A valine flanked by two glutamates sits in one strand of a bacterial acylphosphatase, an enzyme that hydrolyses acyl phosphates. That strand, its neighbours and a nearby helix form the site for the nanobody followed here. Every structure and binding effect below comes from computation, and none has been measured in a laboratory.

The target sequence: MTTVRILISGFVQGVGFRHFIKSNAQSLNLTGWVKNIPGGNVEANIQGDEKNIESLIALCKKGPFLSEVENIEVEKNNDSERFDKFEILK

The starting nanobody: QVQLQESGGGLVQAGGSLRLSCAASGRSISTYDMGWFRQAPGKEREFVAAISSDGIVTKYVDSVKGRFTISRDNSKNTVYLEMNSLKPEDTAVYYCGAGHFLYMYDVKLSEVAYWGQGTQVTVSS

Numbering runs sequentially along each chain, without an antibody scheme. In the starting model, the nanobody's CDR2 loop pairs backbone to backbone with the target's strand at I72 and V74, while CDR3 reaches the helix around E50 and E54. Each variant is built on the best design so far, called the reference, and all substitutions are in the nanobody.

## V57T and T58A

How does a variant with V57T and T58A compare with the reference? It is predicted to fall far short. In CDR2, V57 only grazes the target, while T58 hydrogen-bonds to the target's N71 and pairs with the backbone of I72 and V74. The variant has no reliable pose. Losing the hydroxyl at 58 may matter, but the two effects cannot be separated.

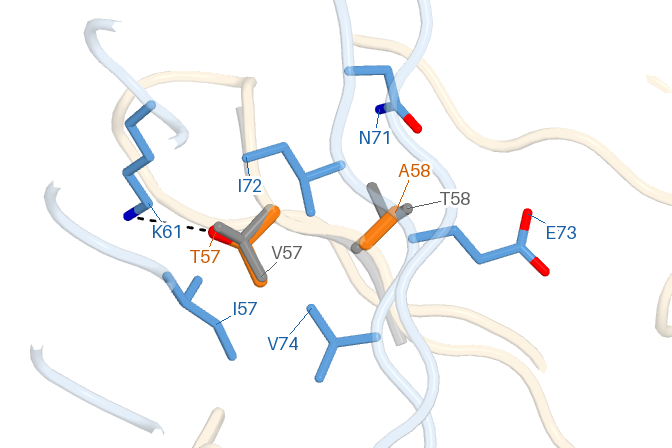
V57T and T58A near the target's I57, K61, N71, I72 and V74, with old side chains gray, new ones orange and target residues blue. These views use one predicted model apiece and draw its polar contacts as dashes; a bond that most other predictions lack is treated as absent in the text.

## S28T and Y103F

Are S28T and Y103F beneficial, detrimental or neutral? Beneficial, by prediction, and the variant becomes the reference. Position 28, in CDR1, makes no lasting contact with either side chain. In CDR3, Y103 brushes the target's E54, whereas F103 brushes V74. Elsewhere, the nanobody's M104 gains contact with the target's V4 and I53, and its V57 with K61. This indirect gain in packing may explain the result.

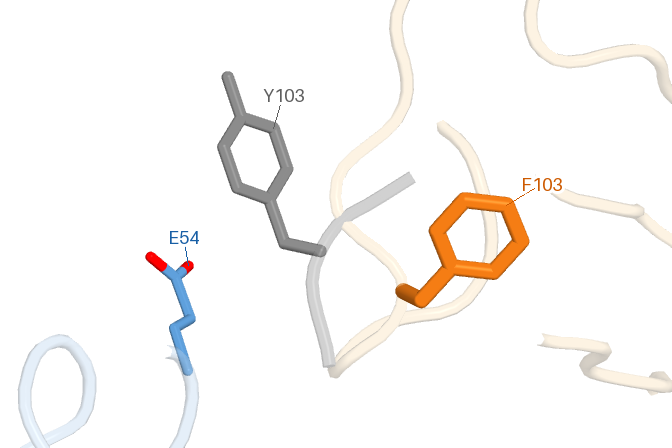
Y103F beside the target's E54.

## T58Y and L102F

Which binds more strongly, the reference or a variant with T58Y and L102F? The reference, by a wide computed margin. L102, in CDR3, hardly reaches the target's E54, but T58 belongs to the strand pairing. With both made aromatic, no dependable pose emerges. Tyrosine may be a poor substitute for the short threonine that bonds to the target's N71.

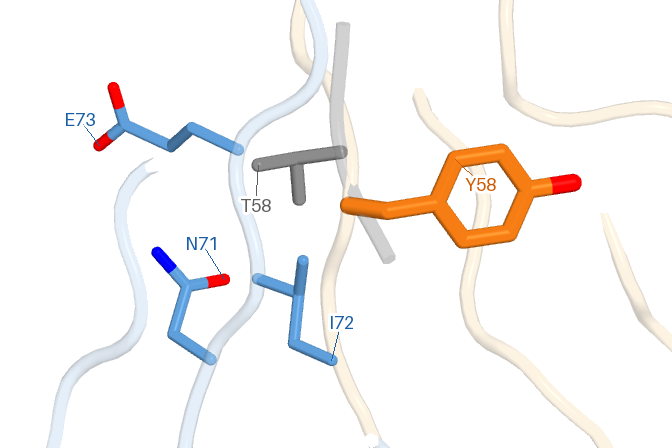
T58Y with the target's N71, I72 and E73.

## Y105W

Is Y105W worth keeping? Not here, as predicted binding declines sharply. Y105, in CDR3, rests against the target's E50 and hydrogen-bonds to it. Tryptophan gives that up and spreads over V4, I53, E54, I57 and V74, while the nanobody's M104 loses contact with the target's V4. The two large side chains may be competing for space, though the contacts alone hardly explain so steep a drop.

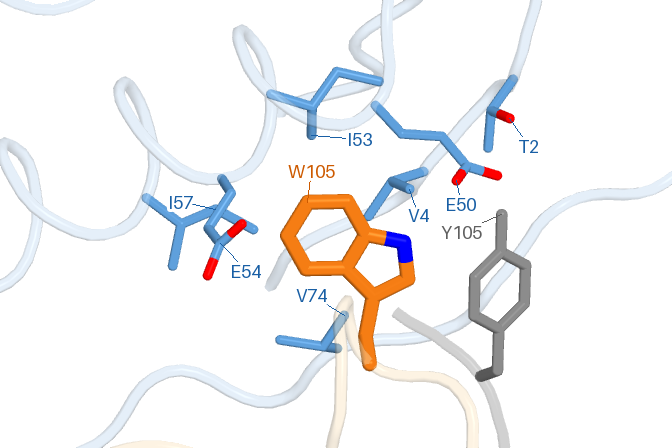
Y105W among the target's V4, E50, I53, E54, I57 and V74.

## I56Q and V57A

Would I56Q and V57A disrupt binding? Yes, severely, according to the prediction. The nanobody's I56 lies against the target's N71 and I72 and bonds to both through its backbone, while V57 leans on the target's K61. The variant cannot be placed with confidence. Making one residue polar and shrinking the other plausibly strips away the nonpolar support for the strand pairing.

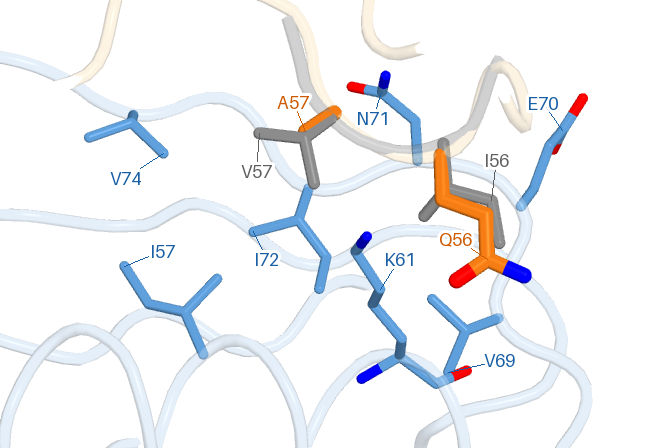
I56Q and V57A laid onto the earlier design's pose, near the target's K61, N71 and I72.

## I56P and M104F

Are I56P and M104F good or bad for binding? Very bad, the model suggests. I56 supports the strand pairing, and the flexible M104 fits among the target's V4, E50, I53 and E54. No trustworthy pose remains to inspect. Proline constrains the backbone and phenylalanine adds a rigid ring, so either could be responsible.

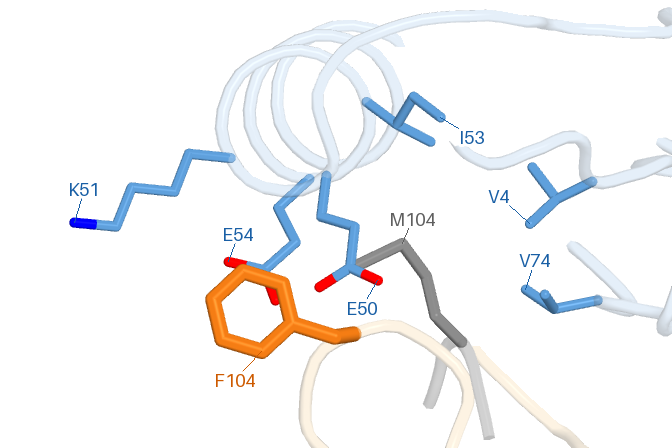
M104F laid onto the earlier design's pose, among the target's V4, E50, I53 and E54.

## T58F

How does T58F alone measure up? Its predicted affinity is far below the reference's. Phenylalanine keeps the backbone pairing with the target's I72 and V74, but can only lie against N71, where threonine made a hydrogen bond. The nanobody's I56 also loses its bond to N71, and a new salt bridge from framework K65 to the target's E73 does not compensate. Together with the alanine and tyrosine variants, this suggests that position 58 needs a small hydrogen-bonding side chain.

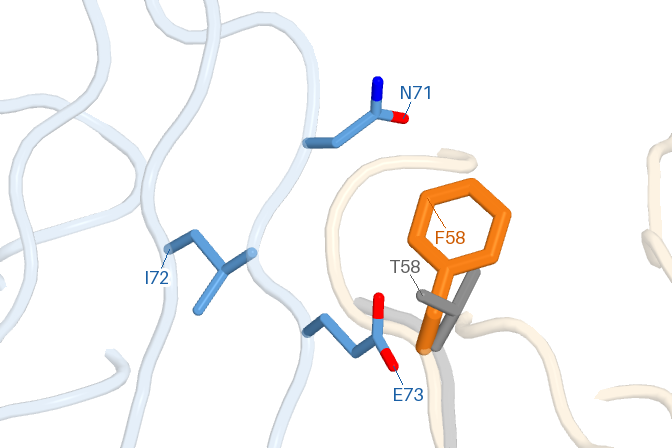
T58F against the target's N71, I72 and E73.

## M104L

Does M104L count as beneficial, detrimental or neutral? It is computed to be beneficial, and joins the reference. Leucine keeps methionine's contacts with the target's V4, E50 and E54 but lets go of I53, so the contacts do not explain the gain. A shorter, less flexible side chain may cost less to hold in place.

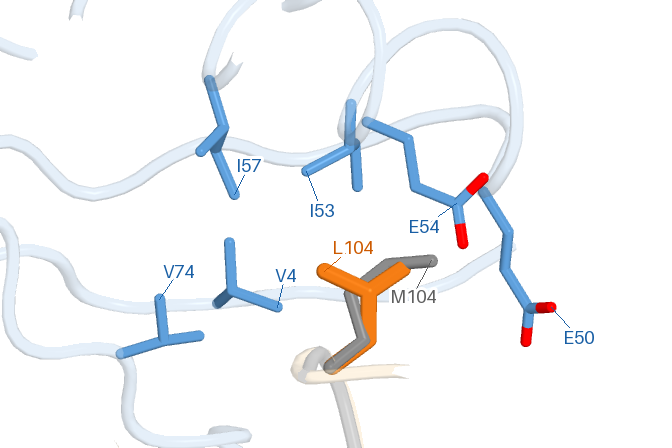
M104L among the target's V4, E50, I53 and E54.

## I56P

With I56P on its own, does the variant or the reference bind more strongly? The model favors the reference. Proline retains the backbone hydrogen bonds and the contact with the target's K61, but loses isoleucine's packing against N71 and I72. CDR3 also gives up packing on the target's E50 and E54. Despite some new CDR2 contacts, the backbone bonds seem to need side-chain support.

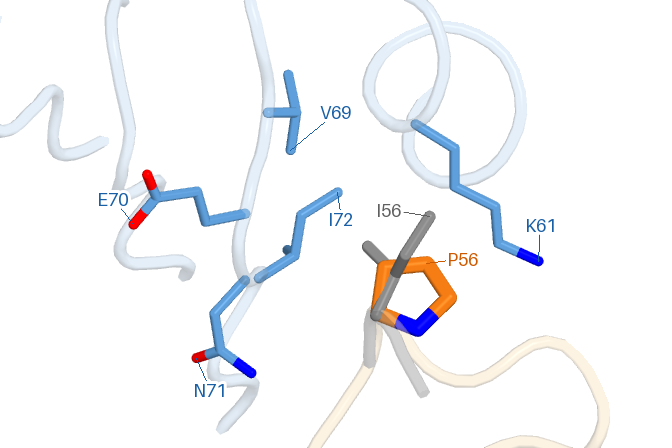
I56P near the target's K61, N71 and I72.

## D54P and G55I

Would D54P and G55I be worth adopting? No, expected binding falls steeply. In CDR2, D54 forms a salt bridge with the target's K61, and G55 skims E70 and N71. The variant's position on the target is uncertain. Proline removes the charge and isoleucine adds bulk where there was no side chain, and together they may distort the loop.

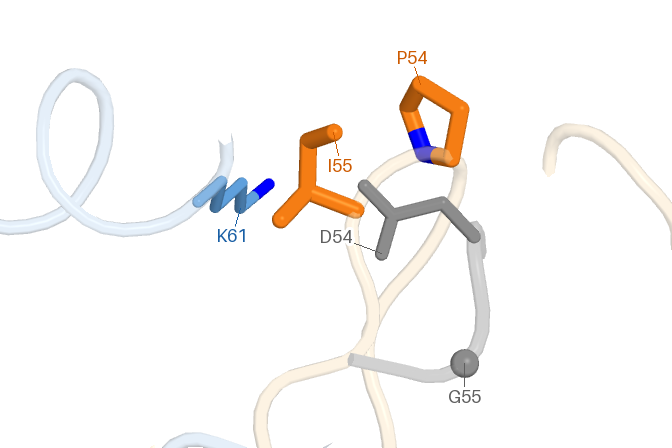
D54P and G55I laid onto the earlier design's pose, beside the target's K61.

## L102R and Y105W

Do L102R and Y105W disrupt binding? No, they are predicted to enhance it, and both are carried forward. W105 keeps tyrosine's contacts with the target's E50 and K76, including a hydrogen bond to E50, and also covers V4, I53, E54, I57 and V74. R102 replaces a marginal contact with a position near the target's like-charged K51, which offers no obvious benefit.

The nanobody's L104 withdraws from the target's E50 and E54, while F103 gains E50. Y105W fared badly earlier, beside L102 and M104, so its value appears to depend on its neighbours. Either leucine at 104 or arginine at 102 could make the difference.

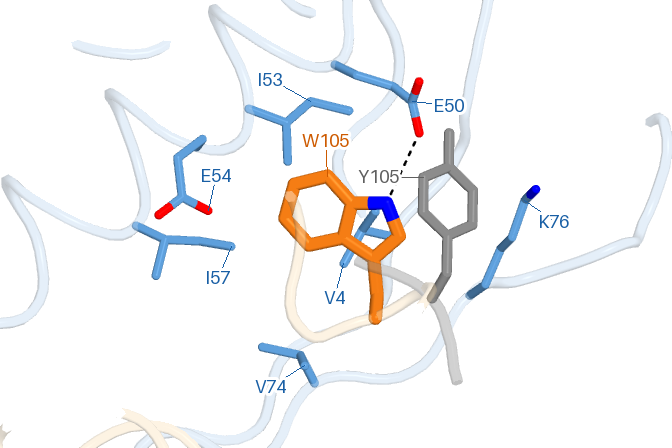
Y105W among the target's V4, E50, I53, E54, I57, V74 and K76.

## I56G

Is I56G good or bad for binding? Bad, in the computed comparison. Glycine keeps the backbone pairing with the target's I72 but loses the bond to N71 and all of isoleucine's packing. The nanobody's V57 picks up contact with the target's K61 and I72, apparently too little to replace the missing side chain.

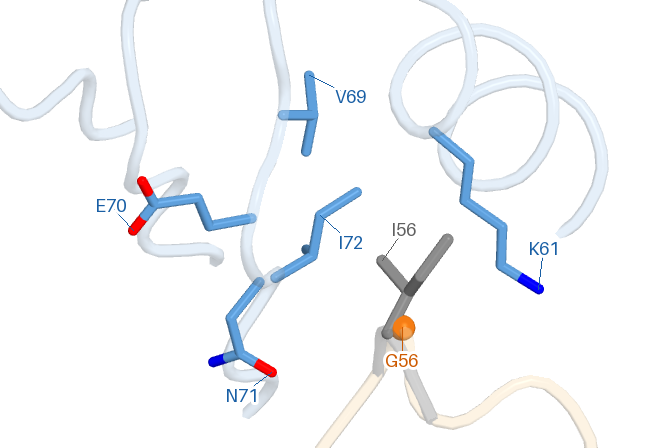
I56G near the target's K61, N71 and I72.

## F103Y and L104M

How do F103Y and L104M, both returns to the starting residues, compare with the reference? They match it closely in predicted affinity, and the reference stays. Either ring at 103 rests on the target's E50 and E54, and either side chain at 104 only grazes V74. With W105 covering the nonpolar patch, these choices seem to matter less than before.

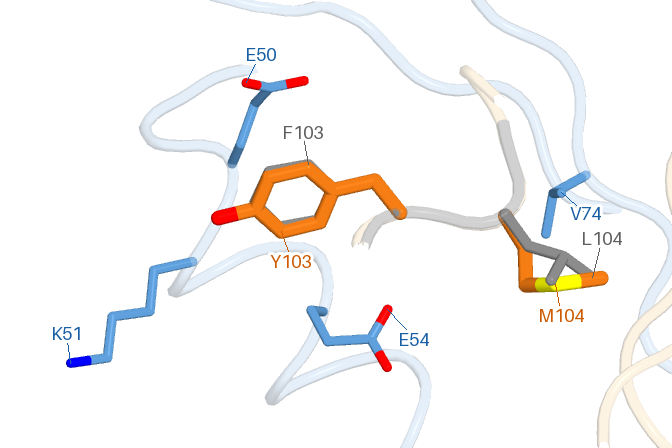
F103Y and L104M near the target's E50, E54 and V74.

## K59P and W105Q

Are K59P and W105Q helpful, harmful or neutral? Strongly harmful, by prediction. In CDR2, K59 lies against the target's V74, while W105 spans helix and strands. No convincing pose survives the change. Glutamine cannot supply tryptophan's broad nonpolar face, and proline may disturb the strand pairing next door.

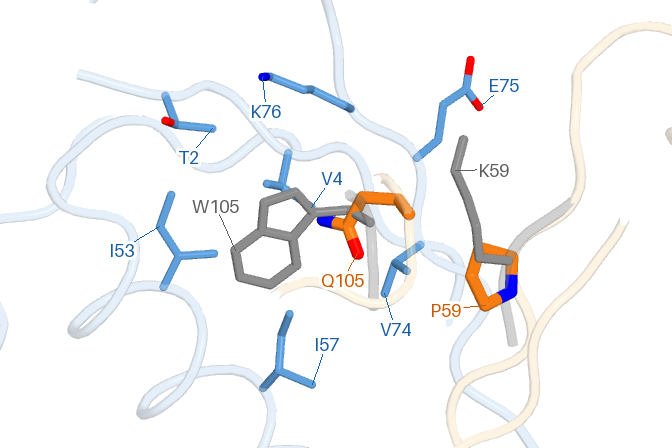
K59P and W105Q laid onto the earlier design's pose, near the target's V4, I53, I57, V74 and K76.

## I56L and L104Y

Which ranks higher for binding, the reference or I56L with L104Y? The reference is predicted to be stronger. Leucine keeps the backbone bonds and the target's K61, but trades packing against N71 and I72 for E70. Y104 makes only glancing contacts, and W105 loses the target's V74. Isoleucine's shape may suit the strand better, although the tyrosine could share the blame.

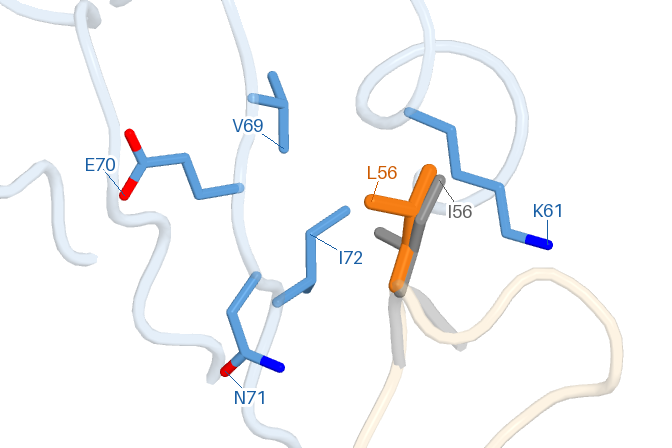
I56L beside the target's K61, E70, N71 and I72.

## R102Q and W105M

Are R102Q and W105M worth keeping? No, modelled binding declines. Q102 trades arginine's closeness to the target's K51 for a hydrogen bond to E54, which looks favorable. But M105 merely brushes the target's E50 and K76, and the nanobody's L104 only partly fills in, at V4 and E50. Losing tryptophan's coverage probably outweighs the new bond.

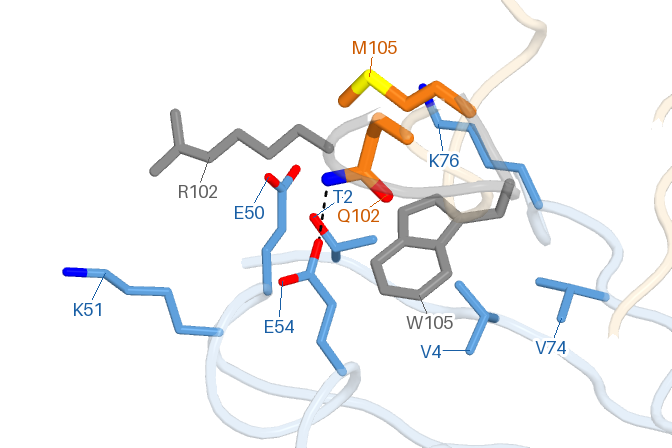
R102Q and W105M near the target's V4, E50, K51, E54, V74 and K76.

## H100R and F103L

Would H100R and F103L disrupt binding? Yes, they are expected to weaken it. Position 100, in CDR3, makes no consistent contact before or after. L103 gives up the ring's packing against the target's E50 and E54 and scarcely reaches V74, while W105 loses its hydrogen bond to E50. The like-charge approaches of the nanobody's R102 and D106 disappear too, suggesting that the loop has shifted.

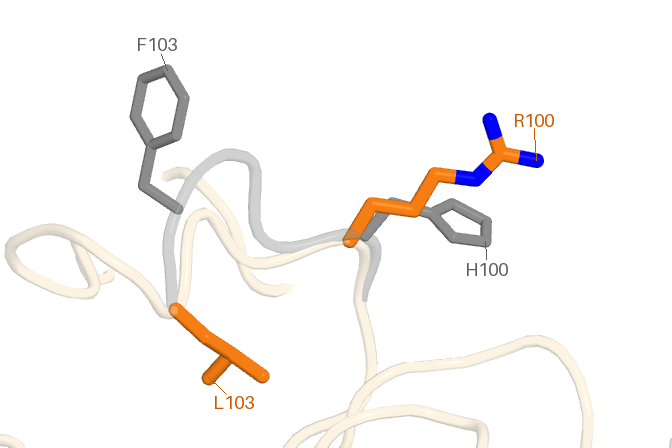
H100R and F103L, with the old binder laid onto the new pose and no target residue close enough to draw.

## K59Y and F103V

Are K59Y and F103V good or bad for binding? Bad, according to the model. Y59 keeps contact with the target's V74 and adds E75, and V103 still touches E50 and E54. The nanobody's R102 even gains a salt bridge with the target's E50, while V57 shifts from V74 to K61. These contacts do not explain the decline, though valine offers less surface than a ring.

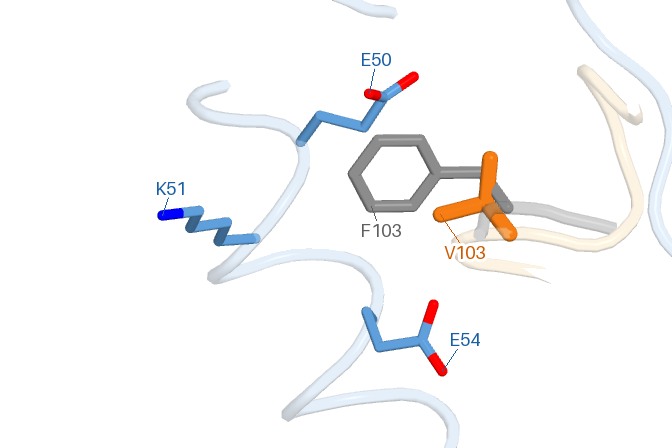
F103V beside the target's E50, K51 and E54.

## What this target wants

The best design carries S28T, L102R, Y103F, M104L and Y105W. Its interface is modelled with confidence, and it is predicted to bind far better than the starting nanobody.

The final sequence: QVQLQESGGGLVQAGGSLRLSCAASGRTISTYDMGWFRQAPGKEREFVAAISSDGIVTKYVDSVKGRFTISRDNSKNTVYLEMNSLKPEDTAVYYCGAGHFRFLWDVKLSEVAYWGQGTQVTVSS

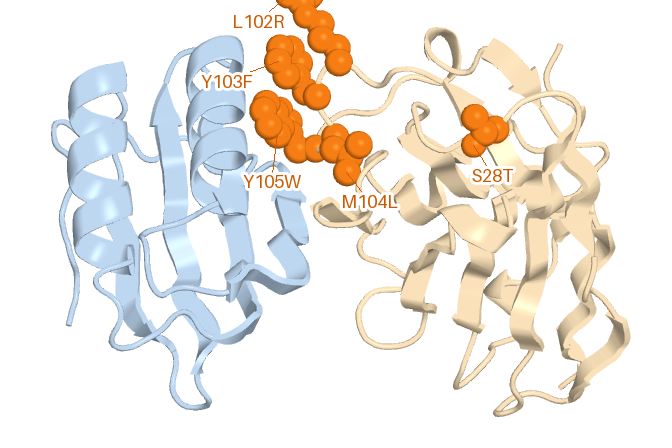
The whole final complex, with the target pale blue, the nanobody pale orange and side chains that differ from the start as orange spheres.

The predictions favor leaving CDR2 intact as a partner for the target's strand. That means isoleucine at 56 to lie against the target's K61, N71 and I72, and threonine at 58 to hydrogen-bond to N71. The nanobody's V57 and K59 rest on the target's V74, and salt bridges join its D54 to K61 and its K65 to E75.

In CDR3, they favor tryptophan at 105, covering the target's V4, I53, I57 and V74 while hydrogen-bonding to E50. This holds only in a suitable loop, here one with R102. An aromatic ring at 103 suits the helix at the target's E50 and E54, and leucine or methionine serves at 104 in the final loop.

The predictions argue against rings at 58, prolines in CDR2, and smaller side chains at 56, 103 or 105, though much of that evidence comes from paired substitutions. They also caution against trading away packing for a new hydrogen bond or salt bridge, since the best design tolerates several like-charge approaches while keeping its nonpolar contacts and strand pairing.